The target is a CoA pyrophosphatase, an enzyme that hydrolyses coenzyme A. Its binding site in these models combines an exposed strand edge, a neighbouring hydrophobic patch and several loops offering polar backbone groups.

Target sequence: MITLSQIRKSTSRHQPIIVDDSNDRKRGSVALILHQSPPGLRLFFVVRANKKGDPWSGHIAFPGGRVEPGDRDHRHTAERETREETTLDLSTATYLGQLDDVTGTTLKIVVSGYVYHIDTIPNLSLNYELTESHWIPIESLLVPNRQMYHRFQFEGFDGSLPAIDILGPDKPILWGLTYRLVGQLLQLVGYSLPGLS

Starting sequence of the 89-residue minibinder: MRDDDLWFRLRIPDFDGEDYGGFGFEISEDDGSYYLNVDFRKIKTQDEIDRLEAVLEKILKYLEERISEDRLFELAQIFDDTLFILRNR

Computed backbone of the complex, before any changes:
């Protein structure tokens, strides 16, 4: 069982790999938000709306966005975007720590992930950038029958890559950037996603 | 098996085959088209992963004028995911 105590200990000891700011990369931050409920620890996900030119249209994601002028640091970016997108106020949340920065090859991006715990889930209101929000039991990410090699097919491309079915039929699957961040969080407490060690 | 189930095949439009050396990695020809084939089982060392990264960057640059922006974003995410998995398996 994955506990808040385990995550708190592991994130506090983790020395995150940080990528320096540069002019050739866009910088963003996301919030990984945990809530302890009676059956277990849950992790907050959103589904992003379709937006022309947005690489993450329709994806399962964590709340967050690009760094803006006026953000005092990249952690503040995650908190500001979470408030703007969902009305969830992280200023009173317990901050647990930072994951390693994730970089893209050709999107020229750097994304920082910040981990929080909240005692109480407030009423949320999603803005135009999001279509859904979900509190997912963190242990469900490790259930073997939810873990899959998803077949991606489109004109000129055919491939099989790792994913997790967390939302069921007719809903997006968890893959890509979000999969990588989930993988880091789980690895800190001794678990690996398929395709990762 | 993790590596057995991970692969992709990508068609490279308008590519004429003369530049195999320019891509340097598992490009094949099938019925008049050229394809990049990535089989995670065949990529074992850090040097091989670094060479794949260089090839993927070249292919994505080549495709910028040949496919839609939405398709390019989708491939970029798949390429980044591939490299991450190979480096962290």
């Amino acid at each position: 069982m994955i506990t808040l105590s385990q995550i708190r200990k592991s994130t506090s000891r983790h020395q995150p790999i940080i990528v320096d700011d540069s002019n050739d990369r866009k910088r963003g931050s996301v919030a990984l938000i945990l809530h302890q409920s009676p059956p277990g620890l849950r992790l907050f996900f959103v589904v992003r709306a379709n937006k022309k030119g947005d690489p993450w249209s329709g994806h399962i994601a964590f709340p967050g966005g690009r760094v803006e002028p006026g953000d005092r640091d990249h952690r503040h970016t995650a908190e500001r975007e979470t408030r703007e997108e969902t009305t969830l106020d992280l200023s009173t949340a317990t901050y647990l720590g930072q994951l390693d920065d994730v970089t893209g090859t050709t999107l020229k991006i750097v994304v920082s992930g910040y981990v929080y715990h909240i005692d109480t889930i407030p009423n949320l209101s999603l803005n135009y950038e999001l279509t859904e929000s979900h509190w997912i039991p963190i242990e469900s990410l490790l259930v073997p029958n939810r873990q899959m090699y998803h077949r991606f097919q489109f004109e000129g491309f055919d491939g099989s890559l790792p994913a997790i079915d967390i939302l069921g039929p007719d809903k997006p699957i968890l893959w890509g950037l979000t999969y990588r961040l989930v993988g880091q969080l789980l690895q800190l407490v001794g678990y690996s996603l398929p395709g990762l060690s | 098996m993790r590596d057995d189930d991970l692969w992709f095949r990508l068609r490279i439009p308008d590519f004429d085959g003369e530049d195999y050396g320019g891509f340097g990695f598992e490009i094949s020809e099938d019925d008049g088209s050229y394809y990049l084939n990535v089989d995670f089982r065949k990529i074992k060392t850090q040097d091989e992963i670094d060479r794949l990264e260089a090839v993927l960057e070249k292919i994505l640059k080549y495709l910028e004028e040949r496919i839609s922006e939405d398709r390019l974003f989708e491939l970029a995410q798949i390429f980044d995911d591939t490299l991450f998995i190979l480096r962290n398996r």

The binder's first strand pairs with the target backbone from G156 to S160. Its second helix lies across target F154, F157, L161 and W175, reaching the target loops around P55 and T106, while its first helix touches target T105 and T106. All structures and effects described here come from computation, and none has been measured in the laboratory. Each round makes substitutions in the current lead and is judged against it.

## Round 1: L63D

L63D, in the binder's first helix, increases predicted affinity and becomes the current lead. Neither leucine nor aspartate keeps a contact with the target here, so any effect is presumably indirect. Elsewhere, binder R11 gains a salt bridge with target E155 and binder E69 a hydrogen bond to the backbone of target G53, while binder E57 and N88 lose contacts.

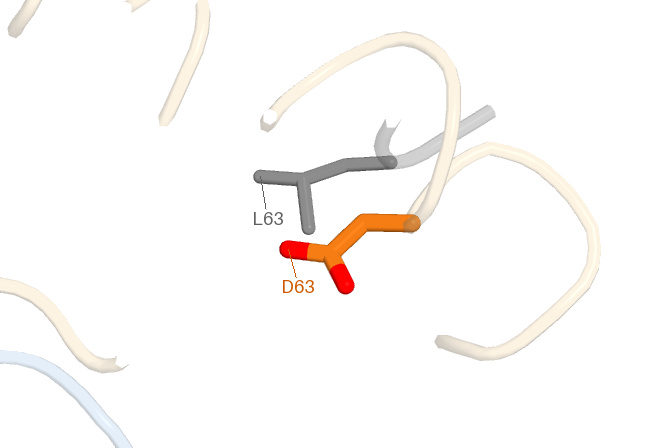
L63D, with the old side chain gray and the new one orange; target residues, otherwise blue, are too distant to draw. Dashes in these pictures mark polar contacts in a single prediction; the text counts only contacts that most of the models share.

## Round 2: L6V/S33D/R71D

The L6V/S33D/R71D variant is predicted to bind much more weakly. In the binder's N-terminal loop, L6 rests against target Y149, L161 and P162, whereas valine reaches only Y149. Binder position 33 stays off the interface. Binder D71 still touches target F154 from the second helix, but the pose shifts. An acid near target E155 may be unfavorable, although this round cannot separate the substitutions.

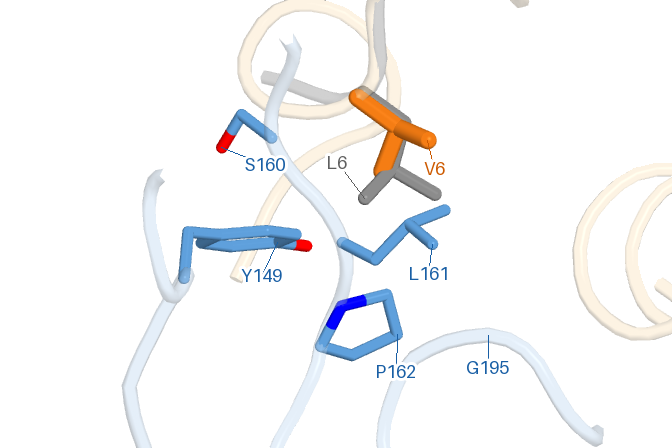
L6V with target Y149, S160, L161, P162 and G195.

## Round 3: D5Y

With D5Y, in the same N-terminal loop, predicted affinity decreases sharply. Tyrosine keeps the backbone hydrogen bond to target S160 but loses the aspartate's contact with target Y149. Binder R2, E69 and F73 also lose contacts, while A76 and D80 gain some. These scattered changes do not clearly explain so large a drop.

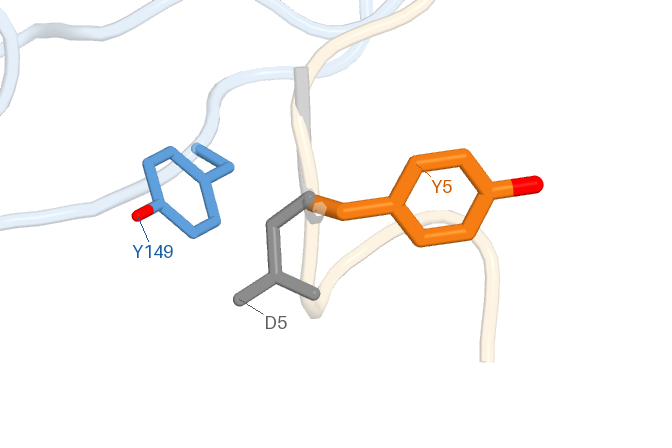
D5Y beside target Y149.

## Round 4: F8Y/Q77L/D80H

F8Y/Q77L/D80H is predicted to be very harmful. Binder position 8 stays against target F157. On the second helix, L77 touches target W175 and L177 but cannot make the glutamine's hydrogen bonds to target P55 and W56. Binder H80 gives up the aspartate's bonds to the backbone of target T105, T106 and L107, bonding instead to T103 and R180. Losing these closely fitted polar contacts is a plausible cause.

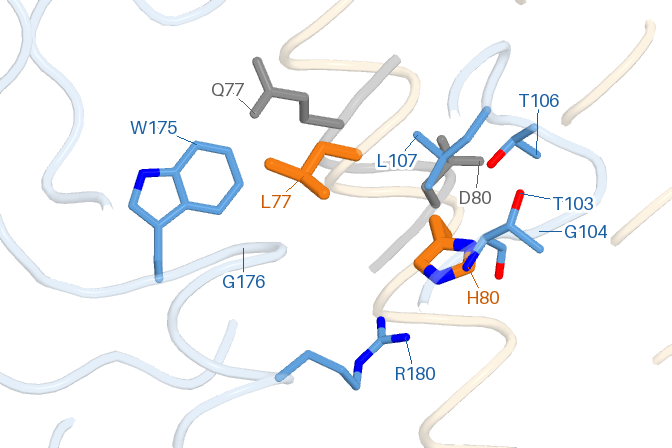
D80H and Q77L among target T103, G104, T106, L107, W175 and R180.

## Round 5: R9A/L10Q/Q77W

Predicted affinity decreases greatly with R9A/L10Q/Q77W. The binder adopts a different pose, in which its first strand loses the backbone pairing of R9 with target D158 and the contact of L10 with target F157. Binder W77 settles on another target surface, including V102, I109 and V111. Tryptophan may be too bulky for the original spot, though the strand substitutions could equally drive the move.

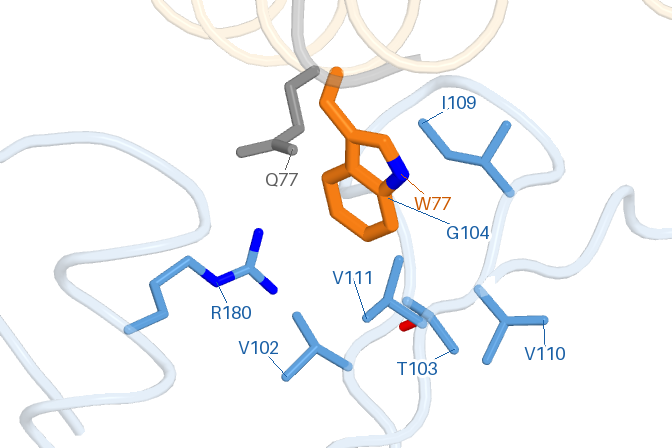
Q77W, with the old binder laid onto the new pose, near target V102, T103, G104, I109, V110 and V111.

## Round 6: D5H/E57L/Q77N

The design carrying D5H/E57L/Q77N is predicted to bind more tightly, and all three substitutions join L63D in the current lead. Binder H5 keeps the backbone bond to target S160, and nearby binder D3 now pairs with the backbone of target Y149. On the first helix, L57 leans on target T106, where glutamate only grazed T105. Binder N77 leaves target L107 but preserves the hydrogen bonds to P55 and W56 and the contact with W175. Added nonpolar contact and a shorter, less flexible amide could each help, but neither is tested alone.

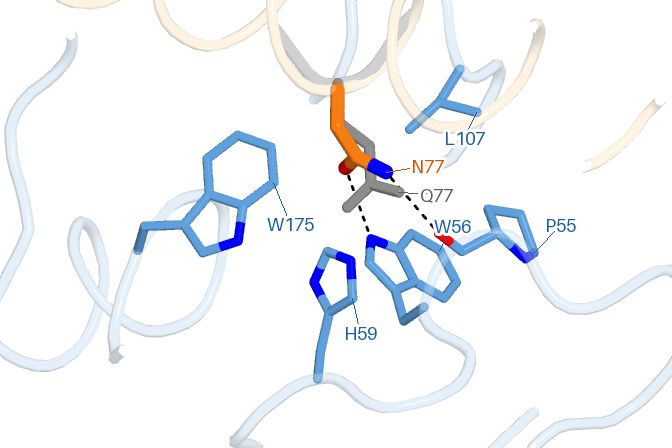
Q77N with target P55, W56, H59, L107 and W175.

## Round 7: H5Y

H5Y leaves predicted affinity about the same and is not adopted. Both residues bond to target S160 through their backbone, which probably makes the choice of ring unimportant. Tyrosine was costly in round 3, but there it replaced aspartate in a different lead.

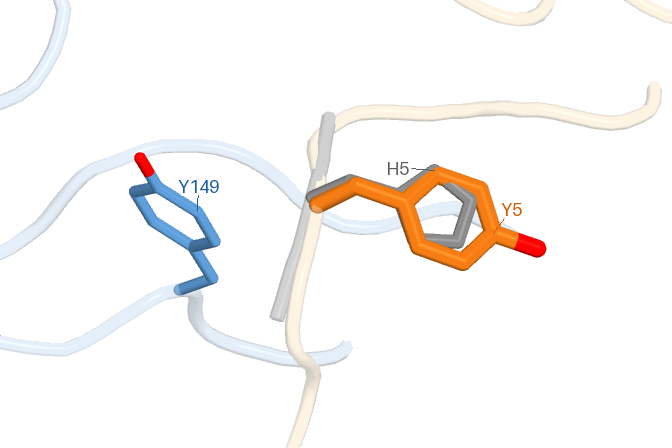
H5Y beside target Y149.

## Round 8: D3F/R51A/D81E

D3F/R51A/D81E is predicted to be harmless but no improvement, so the current lead stands. Binder F3 loses the aspartate's contacts with target Y149 and S160, and position 51 has no lasting contact either way. On the second helix, E81 keeps the salt bridge to target R180 while giving up the contact with target W175 and the hydrogen bond to G176. This suggests that charge matters more here than exact length.

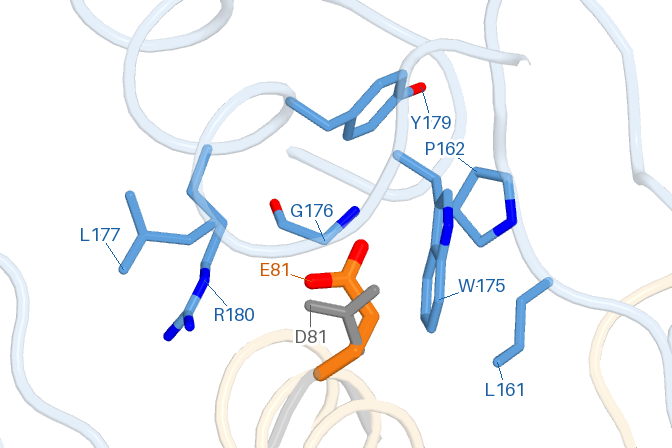
D81E near target L161, W175, G176, L177 and R180.

## Round 9: D3K/N77S/D81A

With D3K/N77S/D81A, the design is predicted to bind far more weakly. Binder K3 only brushes target Y149. Binder S77 touches target L107 but lacks the asparagine's hydrogen bonds to P55 and W56. Binder A81 meets target L161 and forfeits both the R180 salt bridge and the G176 hydrogen bond. Since position 3 tolerated losing its contacts in round 8, the helix substitutions are the likelier cause.

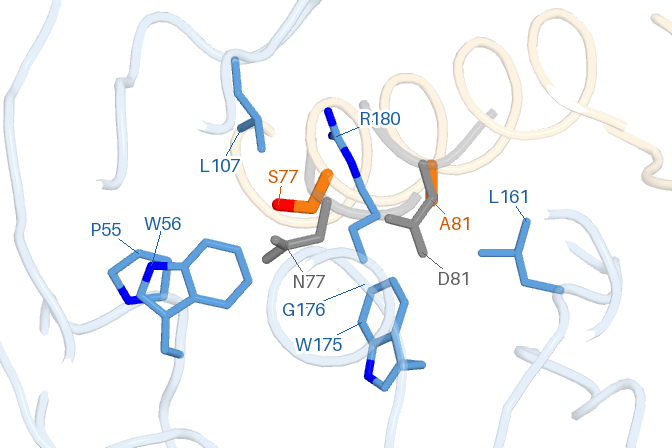
N77S and D81A with target P55, W56, L107, L161, W175, G176 and R180.

## Round 10: F73Y

Predicted affinity is essentially unchanged by F73Y, and the current lead keeps phenylalanine. Either ring reaches from the second helix to lie on target G53, D54 and P55. The hydroxyl adds a hydrogen bond to the G53 backbone, which may merely replace one with water. Some contacts at the binder's N-terminus are also lost.

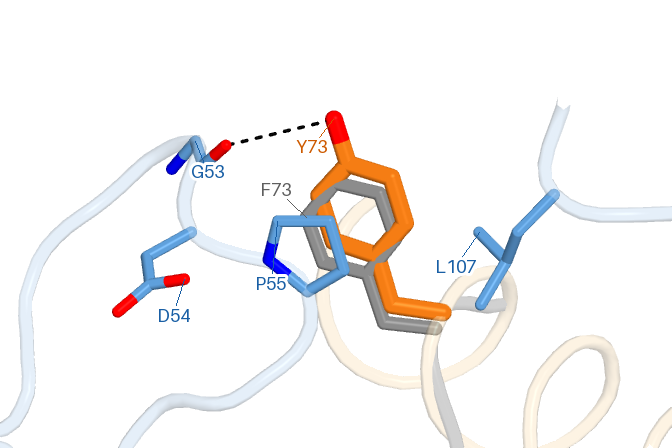
F73Y with target G53, D54, P55 and L107.

## Round 11: D80N

D80N is predicted to be harmful. Binder D80 nestles against the target loop from G104 to L107, hydrogen bonding to the backbone of T105, T106 and L107. Asparagine is left with only a bond from its own backbone to target T106. The two side chains are similar in size, so the loop seems to need a carboxylate, whose oxygens both accept bonds from backbone NH groups.

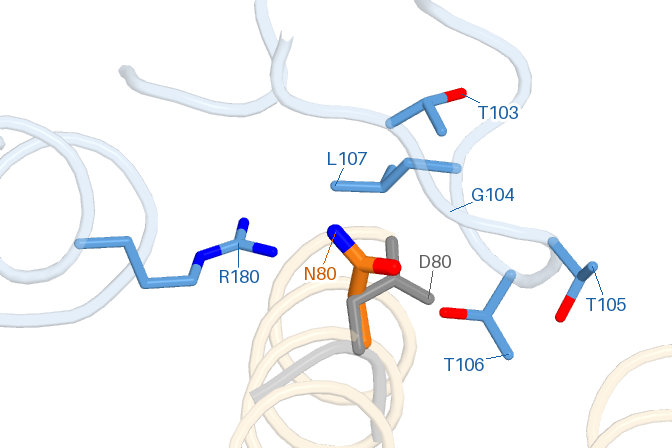
D80N with target T103 through L107 and R180.

## Round 12: F73M/L75M/D81N

F73M/L75M/D81N brings a large decrease in predicted affinity. All three sit on the binder's second helix, and each loses something: M73 no longer touches target D54, M75 keeps target F154 but leaves F157, and neutral N81 lacks the salt bridge to target R180 and the bond to G176. Poorer packing and lost charge pairing may both contribute.

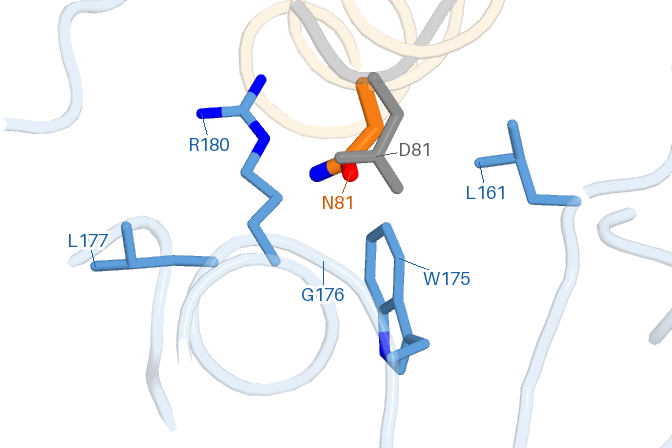
D81N with target L161, W175, G176, L177 and R180.

## Round 13: F40Y/F73E/R89E

The F40Y/F73E/R89E variant is predicted to bind more weakly. In a binder loop, Y40 retains little of the phenylalanine's contact with target L161. Binder E73 touches target P55 but no longer covers G53 and D54, and terminal E89 loses an already faint contact with target S197. Replacing a ring with an acid beside target D54 is a reasonable suspect, though it is not isolated.

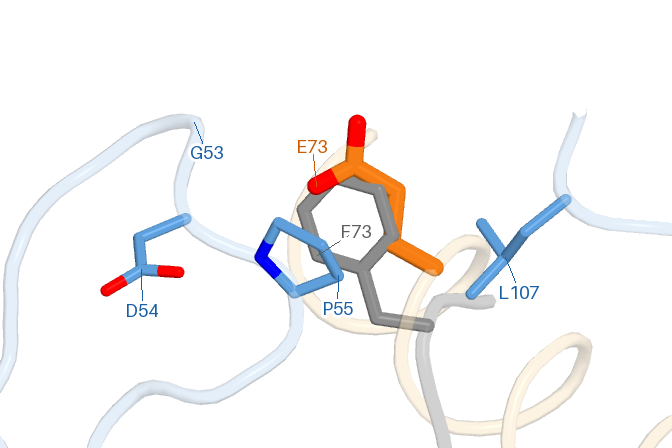
F73E with target G53, D54, P55 and L107.

## Round 14: D4E/R71E/L75W

Together, D4E/R71E/L75W are predicted to be strongly harmful. Binder E4 makes fuller contact with target Y149. Where binder R71 lay against target F154, glutamate puts a negative charge close to target E155. Binder W75 touches target F154 but, despite its size, misses F157. Repulsion and poor fit are both plausible, echoing the acid at position 71 in round 2 and the lost F157 contact in round 12.

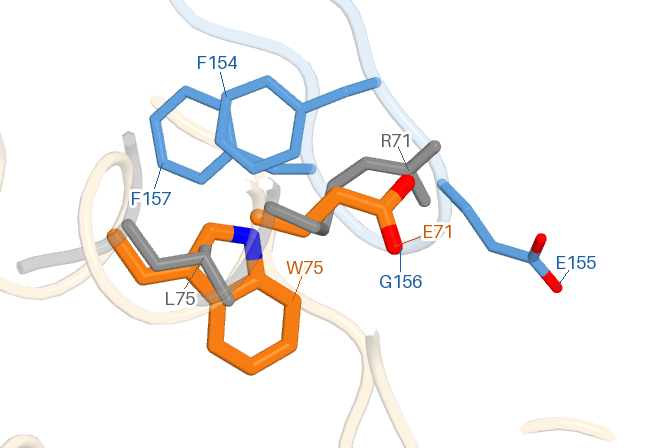
L75W and R71E with target F154, E155, G156 and F157.

## Round 15: R87K

R87K makes no appreciable difference to predicted affinity and is not carried forward. Near the end of the binder's second helix, arginine and lysine alike only skim target T105. Keeping the charge at so peripheral a position probably disturbs little.

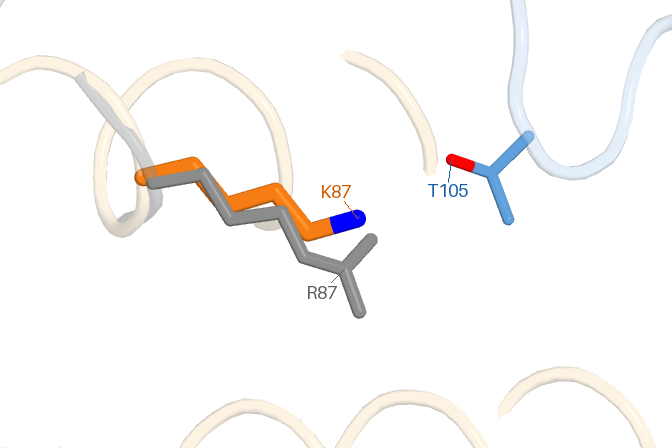
R87K beside target T105.

## Round 16: H5Y/E74A/D81N

Predicted affinity decreases with H5Y/E74A/D81N. Binder Y5 is only loosely in touch with target Y149 and S160, and binder A74 still meets target F154. Binder N81 again stays against target W175 and G176 without the R180 salt bridge or the G176 hydrogen bond. H5Y alone was neutral, so the missing charge at position 81 is a likely cause, although E74A may share the cost.

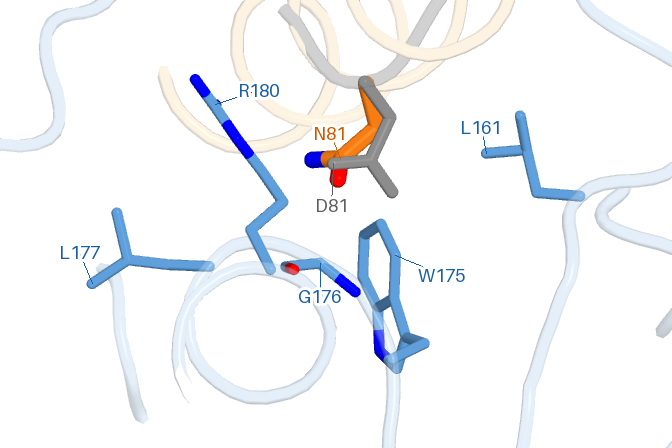
D81N among target L161, W175, G176, L177 and R180.

## Round 17: L60Y/F79S/R89E

L60Y/F79S/R89E is predicted to be very harmful. The variant cannot be placed reliably on the target, so its contacts are unknown. In the current lead, binder L60 and F79 converge on target T106 from the first and second helices, while R89 is marginal. Enlarging one hydrophobic residue and making the other small and polar might disrupt that patch or the binder's own fold.

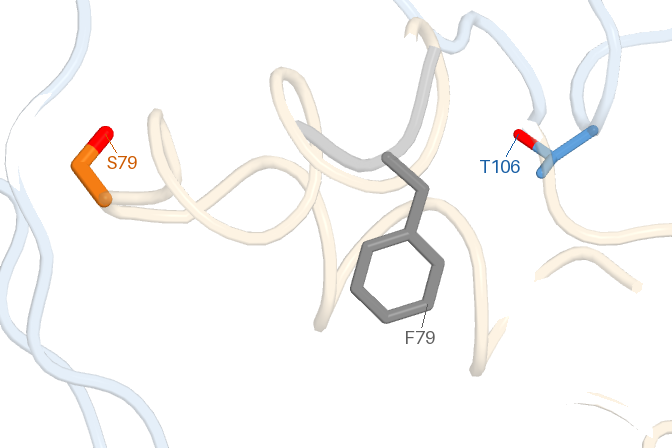
F79S near target T106, with the variant laid onto the earlier design's pose.

## Round 18: L6V

L6V is predicted to be harmless, with no gain, so the current lead keeps leucine. Valine holds target Y149 and L161 but no longer reaches P162, and contacts along the binder's N-terminal loop rearrange. A smaller hydrophobic residue appears sufficient. This points toward R71D as the trouble in round 2, although that lead differed and S33D is never tested alone.

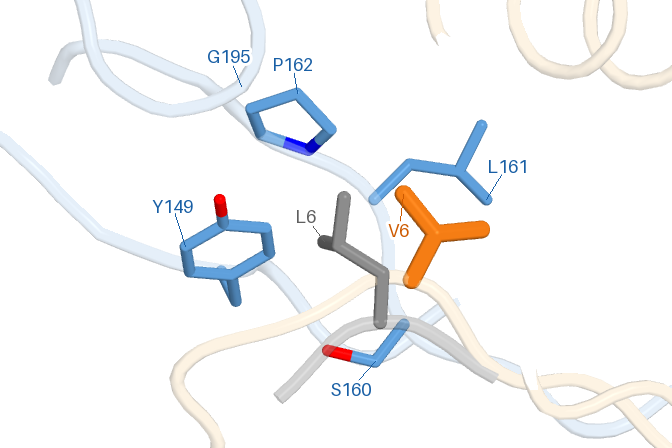
L6V with target Y149, S160, L161, P162 and G195.

## The resulting design

The best design is the one from round 6, which differs from the start by D5H/E57L/L63D/Q77N. It is predicted to bind more tightly than the starting design, and its interface is modelled with confidence.

Final sequence: MRDDHLWFRLRIPDFDGEDYGGFGFEISEDDGSYYLNVDFRKIKTQDEIDRLEAVLLKILKYDEERISEDRLFELANIFDDTLFILRNR

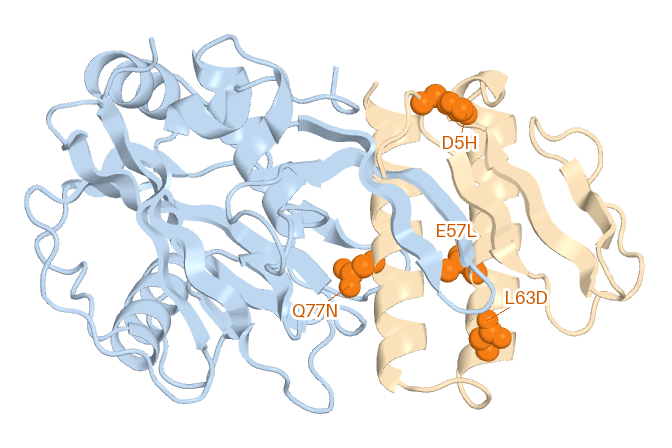
The whole final complex, with the target pale blue, the binder pale orange and the side chains that differ from the start as orange spheres.

## What the target asks of a binder

The predictions favor a strand paired with the target's exposed edge, beside a helix that combines hydrophobic packing with well-placed polar groups. Binder W7, R9 and R11 supply the backbone pairing. Binder F8, L10, F40, L75 and I78 cover the target patch formed by F154, F157, L161 and W175, while binder L57, L60 and F79 gather around target T106.

On the second helix, the clearest preference is aspartate at position 80, where even asparagine lowers predicted affinity. Combined substitutions further suggest an acid at 81 to pair with target R180, an amide at 77 to bond with target P55 and W56, and leucine at 75 to span target F154 and F157. Either phenylalanine or tyrosine suits position 73. Binder positions 3, 6, 51 and 87 tolerate some variation, while the effect of tyrosine at position 5 depends on context.

The predictions argue against neutralizing binder D80 or D81. With less certainty, because the substitutions came in groups, they also disfavor acids at binder positions 71 and 73 near target E155 and D54, hydrophobic or very short side chains at 77, and disturbing the binder's L60 and F79 pair.